# Mutating a minibinder against an iron-molybdenum cofactor biosynthesis domain

The target is a dinitrogenase iron-molybdenum cofactor biosynthesis domain-containing protein from candidate division Zixibacteria bacterium SM23_81.

Target sequence: MTIAVPLFGLRVSPRFDCAPDMMLVTVDGGEITSRQRFSMGQINSLARINWICQRGVDVVVCGGITRFSMRSLTNRGLQVFPWVTGDAEEIIEMFLSGRLRSGLVVEAGKRQRRWRCRGRRGNGPWVMD

Starting binder, our first reference: MSKKDKEYYAYLTLTSGLENLGVSKRRSKRIARKILKEINDKTLEKIIGMSWDDVLKFVKKYL

Structure prediction before any mutation:
Amino acid sequence: MTIAVPLFGLRVSPRFDCAPDMMLVTVDGGEITSRQRFSMGQINSLARINWICQRGVDVVVCGGITRFSMRSLTNRGLQVFPWVTGDAEEIIEMFLSGRLRSGLVVEAGKRQRRWRCRGRRGNGPWVMD
Amino acid sequence: MSKKDKEYYAYLTLTSGLENLGVSKRRSKRIARKILKEINDKTLEKIIGMSWDDVLKFVKKYL
Repeated sequence: MTIAVPLFGLRVSPRFDCAPDMMLVTVDGGEITSRQRFSMGQINSLARINWICQRGVDVVVCGGITRFSMRSLTNRGLQVFPWVTGDAEEIIEMFLSGRLRSGLVVEAGKRQRRWRCRGRRGNGPWVMD
Repeated sequence: MSKKDKEYYAYLTLTSGLENLGVSKRRSKRIARKILKEINDKTLEKIIGMSWDDVLKFVKKYL
């Protein structure tokens, strides 16, 4: 299984669509087998999504994300955990232990929160449960 | 992170929050730049550590 995490420094990037770096984490049998960090440069959202898909990514863990990018990823069969904030390594460990939820705040919130799309027609913004 | 990096991180945070509330991309950039001109370093650090719920509450004050 391969997890993509848009990065800003050591943190999950606050925007998927503008993240300067990307970390790919490969997991086999519940164990991390590789971590690779890539500099993304100045690429648009579609090119970023294509880059992720070309590398056989199964899961995206990210911060803020547009409805277009969210839909594009899910339509290609990727699972997305959006609206996450905090230290990327701590978030990956939460994911591997089955504790990560969409909209989770690892450091500031003190309790888990879940983001979901508010609009039932698919046009609403993501909101905290 | 350097102060320049913190400001860019906060800029991305604020624009993401504003766009999530339905604010246009152009207006979101303008509001985020205004906020960053007005705040001190203490508030900048606070924004970087906010939950997304708190980010949305914070940016609503500027609408």

None of these binders has been made or tested, so every structure and binding effect is a prediction.

## 1. D5A, Y9E, E19D, I48F

With these mutations, the predicted verdict for binding is severe impairment. The mutant has no reliable pose. In the reference, binder Tyr9 touches target Phe8, Arg11 and Pro14 and hydrogen-bonds to Arg11, while binder Glu19 forms a salt bridge with target Arg15. Losing the ring and shortening the acid could both hurt.

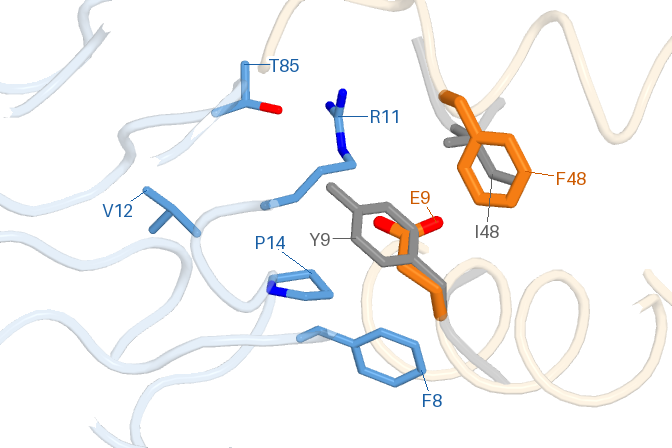
Y9E and I48F overlaid on the reference pose near target Phe8, Arg11 and Pro14, with old side chains gray, new ones orange and target residues blue. In every panel, a dashed line is a polar contact in that particular model; the description keeps to bonds found in a majority of the models.

## 2. Y8E, Y9R, E19A, D53S

Here the mutations sharply lower predicted binding, and no dependable pose emerges. Both binder tyrosines that lie against target Phe8 become charged, probably a poor match for its ring, and alanine at 19 cannot pair with target Arg15.

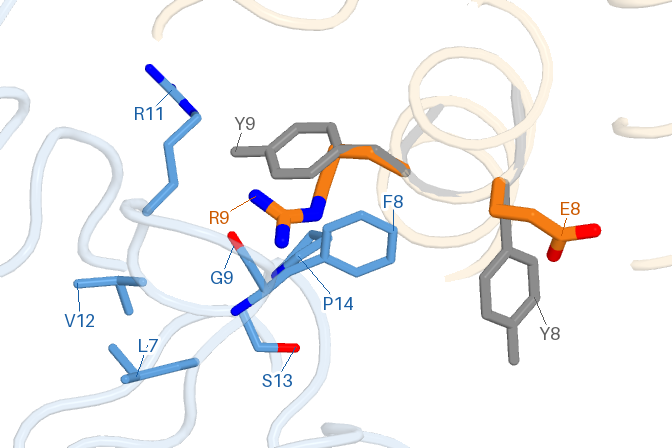
Y9R and Y8E overlaid on the reference pose near target Phe8, Arg11 and Pro14.

## 3. S51L, D53E

In this mutant, modelled recognition of the target is better, and it becomes the reference. Binder position 51, in the loop before helix 4, moves from target Val105 to Lys110, whose hydrocarbon stretch may suit leucine. Binder position 53 gives up target Met128 and only grazes Leu104. These modest contacts do not clearly explain the gain.

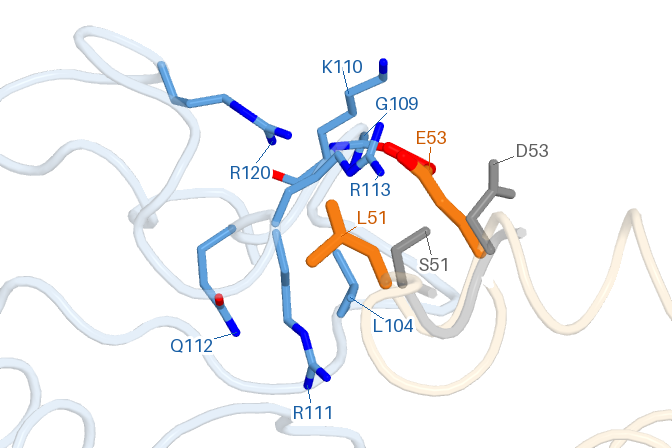
S51L and D53E near target Leu104, Lys110 and Arg113.

## 4. N20F, L21I, K60R, K61L

If these mutations were made, binding would probably be improved, so all four carry forward. On binder helix 1, Asn20 touches target Trp83; Phe20 keeps that contact and also lies against Trp126 and Met128. The other three positions have no lasting target contact before or after. A ring among greasy neighbors is the likeliest explanation, though it is not isolated.

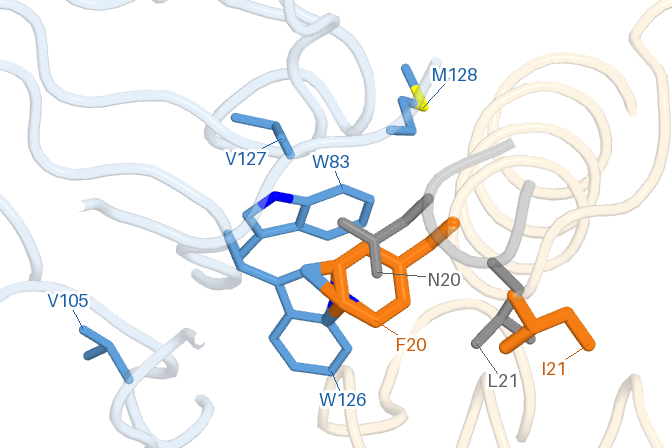
N20F and L21I near target Trp83, Trp126 and Met128.

## 5. Y9Q, L12I, I48L, E53V

Our calculations indicate that this set strongly disfavors complex formation, leaving no trustworthy pose. Binder Leu12 normally nestles among target Phe8, Pro14, Arg15 and Cys18, where isoleucine's earlier branch may fit badly. The mutant also loses the binder's Tyr9 ring and Glu53, which in this reference pairs with target Arg113 and touches Trp115.

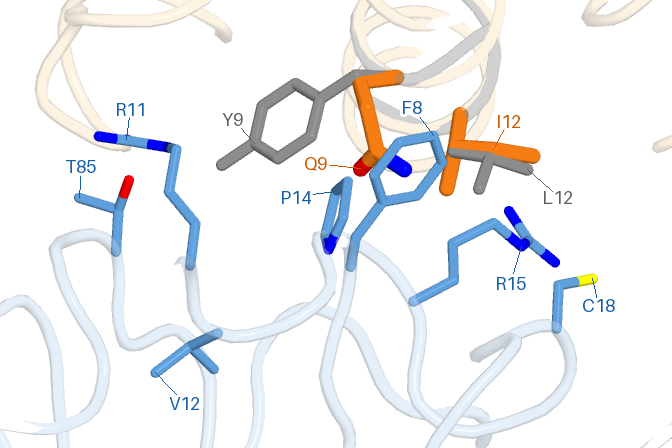
L12I and Y9Q overlaid on the reference pose near target Phe8, Pro14, Arg15 and Cys18.

## 6. T13I, E19L, E53W

For this trio, the computed verdict is a large impairment. Binder Ile13 meets target Pro14 more fully than threonine does, but Leu19 and Trp53 forfeit the salt bridges to target Arg15 and Arg113. The pose shifts, breaking hydrogen bonds from binder Ser16, Ile48 and Trp52. The added hydrophobic bulk apparently cannot replace those polar links.

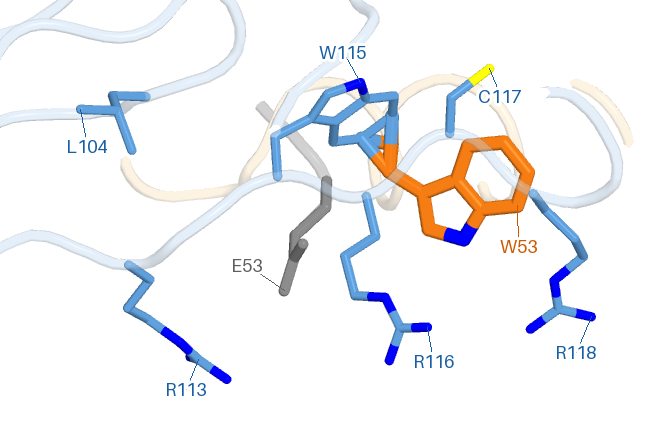
E53W near target Arg113, Trp115 and Arg118.

## 7. Y8R, L12V, E19L

These mutations lower predicted binding steeply, and the binder cannot be placed with confidence. All three sit on binder helix 1. Arginine replaces a ring beside target Phe8, valine shortens the side chain reaching Pro14 and Cys18, and leucine leaves target Arg15 without its acidic partner. Any of these could contribute.

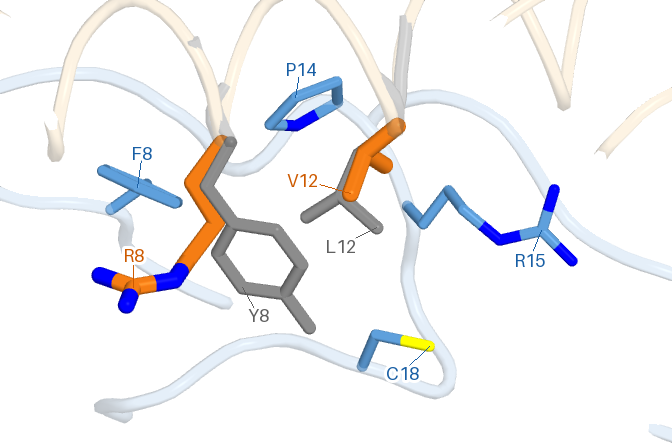
L12V and Y8R overlaid on the reference pose near target Phe8, Pro14 and Cys18.

## 8. S16D, E53D, L56Q

In this mutant, predicted recognition is far poorer, with no credible pose. Binder Ser16 hydrogen-bonds to target Arg15 and lies against Trp83, so aspartate may bury a charge beside that ring. On binder helix 4, glutamine makes Leu56's contact with target Trp115 more polar, and the acid at 53 gets shorter.

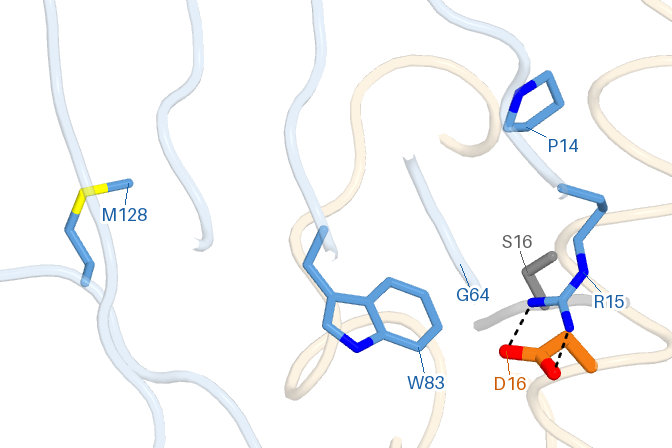
S16D near target Pro14, Arg15 and Trp83.

## 9. E19D, L51F

With this pair, binding would probably be compromised. Binder Asp19 keeps the salt bridge to target Arg15, so retaining that pairing is not enough. Binder Leu51 rests on target Arg113 in this reference, whereas Phe51 only brushes Thr85 and Arg121. Neighboring binder Trp52 trades target Thr85 for Gly64, suggesting that the ring unsettles local packing.

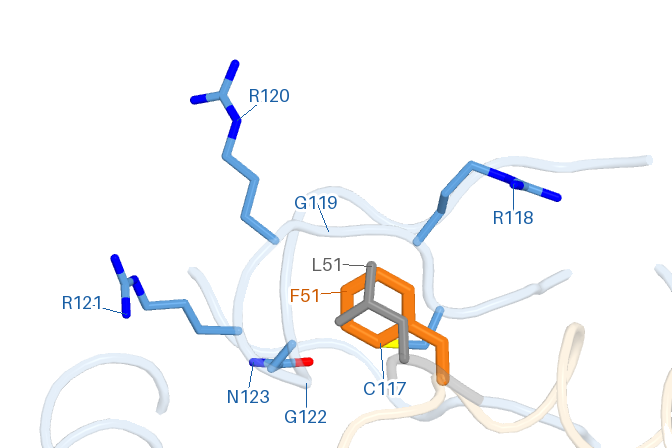
L51F near target Arg118, Arg120 and Arg121.

## 10. T13A, S16A, L56F

The calculations indicate that these mutations favor complex formation, making this the new reference. Binder Ala13 settles against target Pro14, which threonine only skims. Binder Ala16 gives up serine's hydrogen bond but lies against target Arg15 and Trp83. Binder Phe56 reaches target Trp83 and Leu104, where leucine touches Trp115. Small side chains may let helix 1 sit snugly while the ring extends the hydrophobic cluster.

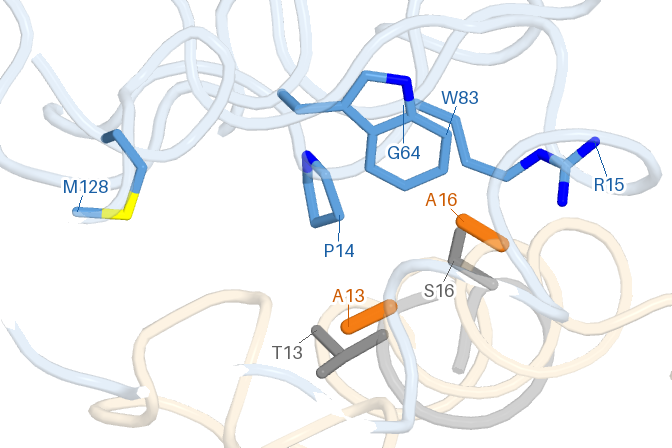
S16A and T13A near target Pro14, Arg15 and Trp83.

## 11. F20L, G22R, I48L, R60P

If these mutations are introduced, the expected verdict is major impairment. Binder Phe20 now spans target Trp83 and Leu104, but leucine reaches only Trp83. The pose shifts, parting binder Ala13 from target Pro14 and binder Trp52 from target Val84. Binder positions 22 and 60 stay off the interface, yet replacing a loop glycine and putting proline in a helix could strain the fold.

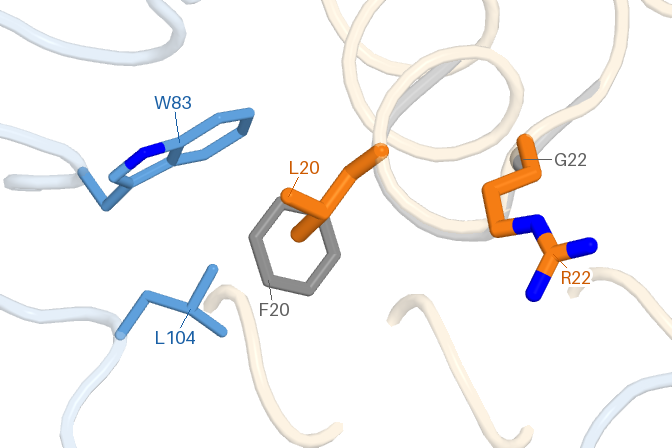
F20L and G22R near target Trp83 and Leu104, with the old binder overlaid on the new pose.

## 12. I48M, K57L

Here the mutations keep predicted binding about steady, and the reference stays. Binder position 48, on helix 3, hydrogen-bonds to target Arg11 through its backbone, which methionine does too. Neither residue at binder position 57 holds a target contact. The pose moves and binder Leu51 picks up target Val105, without evident benefit.

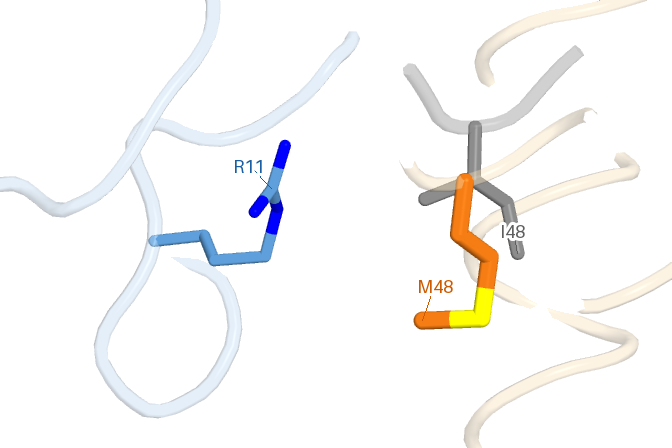
I48M beside target Arg11.

## 13. E53W, F56L

In this mutant, computed recognition is poorer. Binder Glu53 has no lasting contact in the current reference, and tryptophan finds target Val106. However, binder Leu56 keeps only target Leu104 and loses Trp83, while binder Ala13 leaves target Pro14. A contact at the edge seems a poor trade for central ones.

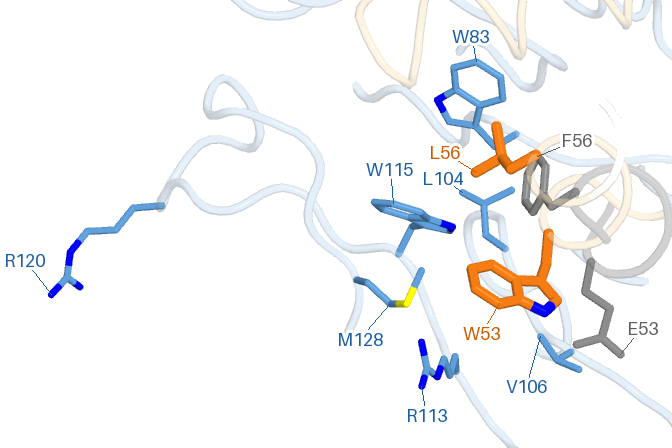
E53W and F56L near target Trp83, Leu104 and Val106.

## 14. Y8V, W52M, E53F

Were these changes made, binding would likely be weakened. Binder Trp52 touches target Pro14, Trp83, Val84 and Thr85 and hydrogen-bonds to the Val84 backbone. Methionine, lacking the broad ring and its NH donor, retains only Trp83, a plausible cause. The pose shifts, though binder Val8 still meets target Phe8 and binder Phe53 gains target Trp115.

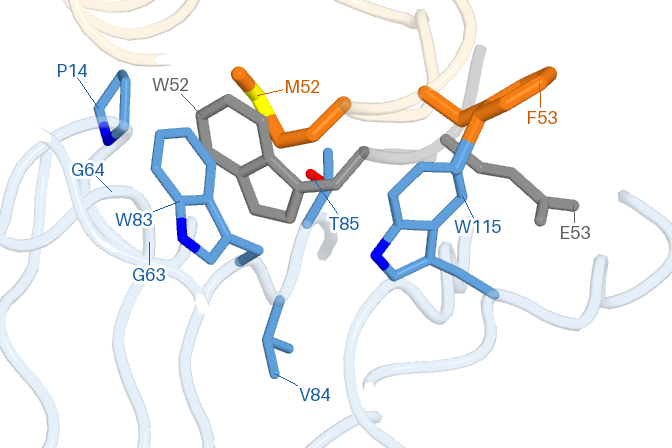
W52M and E53F near target Pro14, Trp83, Val84 and Trp115.

## 15. I48Y, W52D, F56W

Our modelling indicates that this combination heavily disfavors the complex. Binder Asp52 loses all of tryptophan's contacts and only grazes target Trp115 and Met128. In the shifted pose, binder Trp56 leaves target Trp83 and Leu104 for Pro125. Binder Tyr48 adds packing against target Arg11, apparently too little to offset the broken hydrophobic cluster.

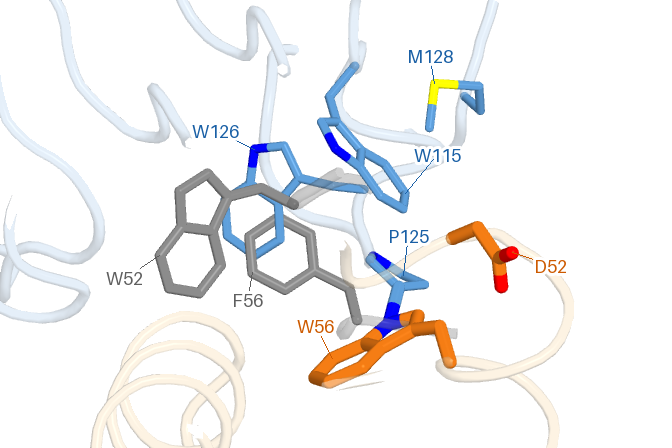
W52D and F56W near target Trp115, Pro125 and Met128, with the old binder overlaid on the new pose.

## 16. I48Y, E53L

For this pair, the predicted verdict is impairment. Binder Tyr48 keeps the backbone bond to target Arg11 and leans against that residue, while binder Leu53 gains target Leu104 and Val106. Yet the pose shifts: binder Ala13 loses target Pro14, and binder Trp52 swaps packing against target Thr85 for a hydrogen bond. The new contacts may pull the binder out of its seat.

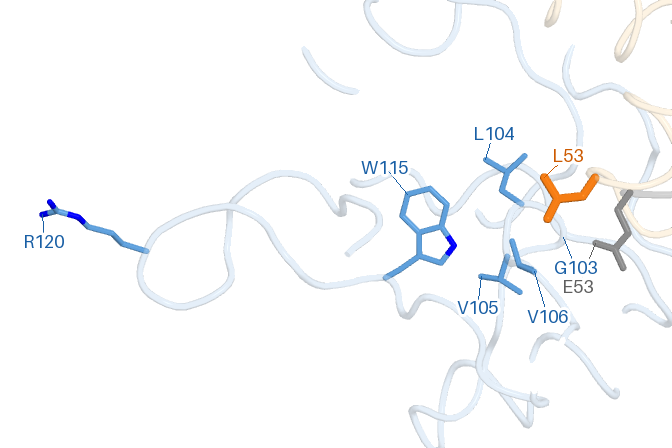
E53L near target Leu104, Val106 and Trp115.

## What this target wants

The best design is mutant 10, carrying T13A, S16A, N20F, L21I, S51L, D53E, L56F, K60R and K61L. It has a confidently modelled interface and is predicted to bind far better than the start.

Final binder: MSKKDKEYYAYLALTAGLEFIGVSKRRSKRIARKILKEINDKTLEKIIGMLWEDVFKFVRLYL

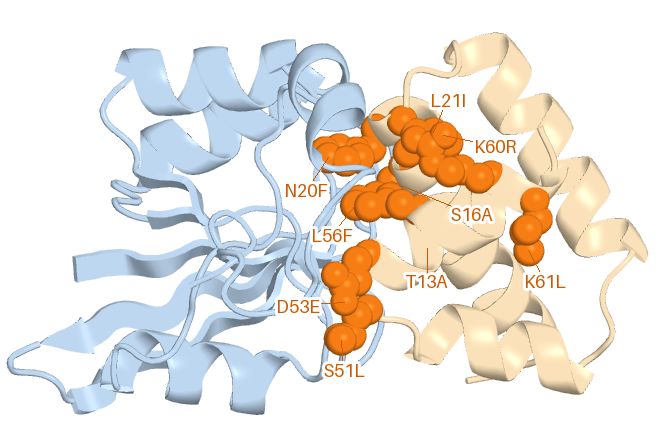
The final complex, with the target pale blue, the binder pale orange and side chains that differ from the start as orange spheres.

Because mutations came in groups, each position's preference is an inference. On binder helix 1, the predictions favor Tyr8, Tyr9 and Leu12 around target Phe8, with the latter two also covering Pro14. They favor small side chains at 13 and 16, against target Pro14 and Trp83 respectively. Target Arg15 takes a hydrogen bond from binder Thr15 and a salt bridge from Glu19, and every mutant replacing that glutamate fares worse.

Around target Trp83, the predictions favor three binder aromatics: Phe20 and Phe56, which also reach target Leu104, and Trp52, which bonds to the target's Val84 backbone. Binder position 48 holds target Arg11 through its backbone and accepts isoleucine or methionine.

They argue against adding charge at binder positions 8, 9, 16 or 52, shrinking those aromatics, or putting bulky hydrophobic residues at 53 and rings at 48, where extra contacts come with losses at the center of the interface.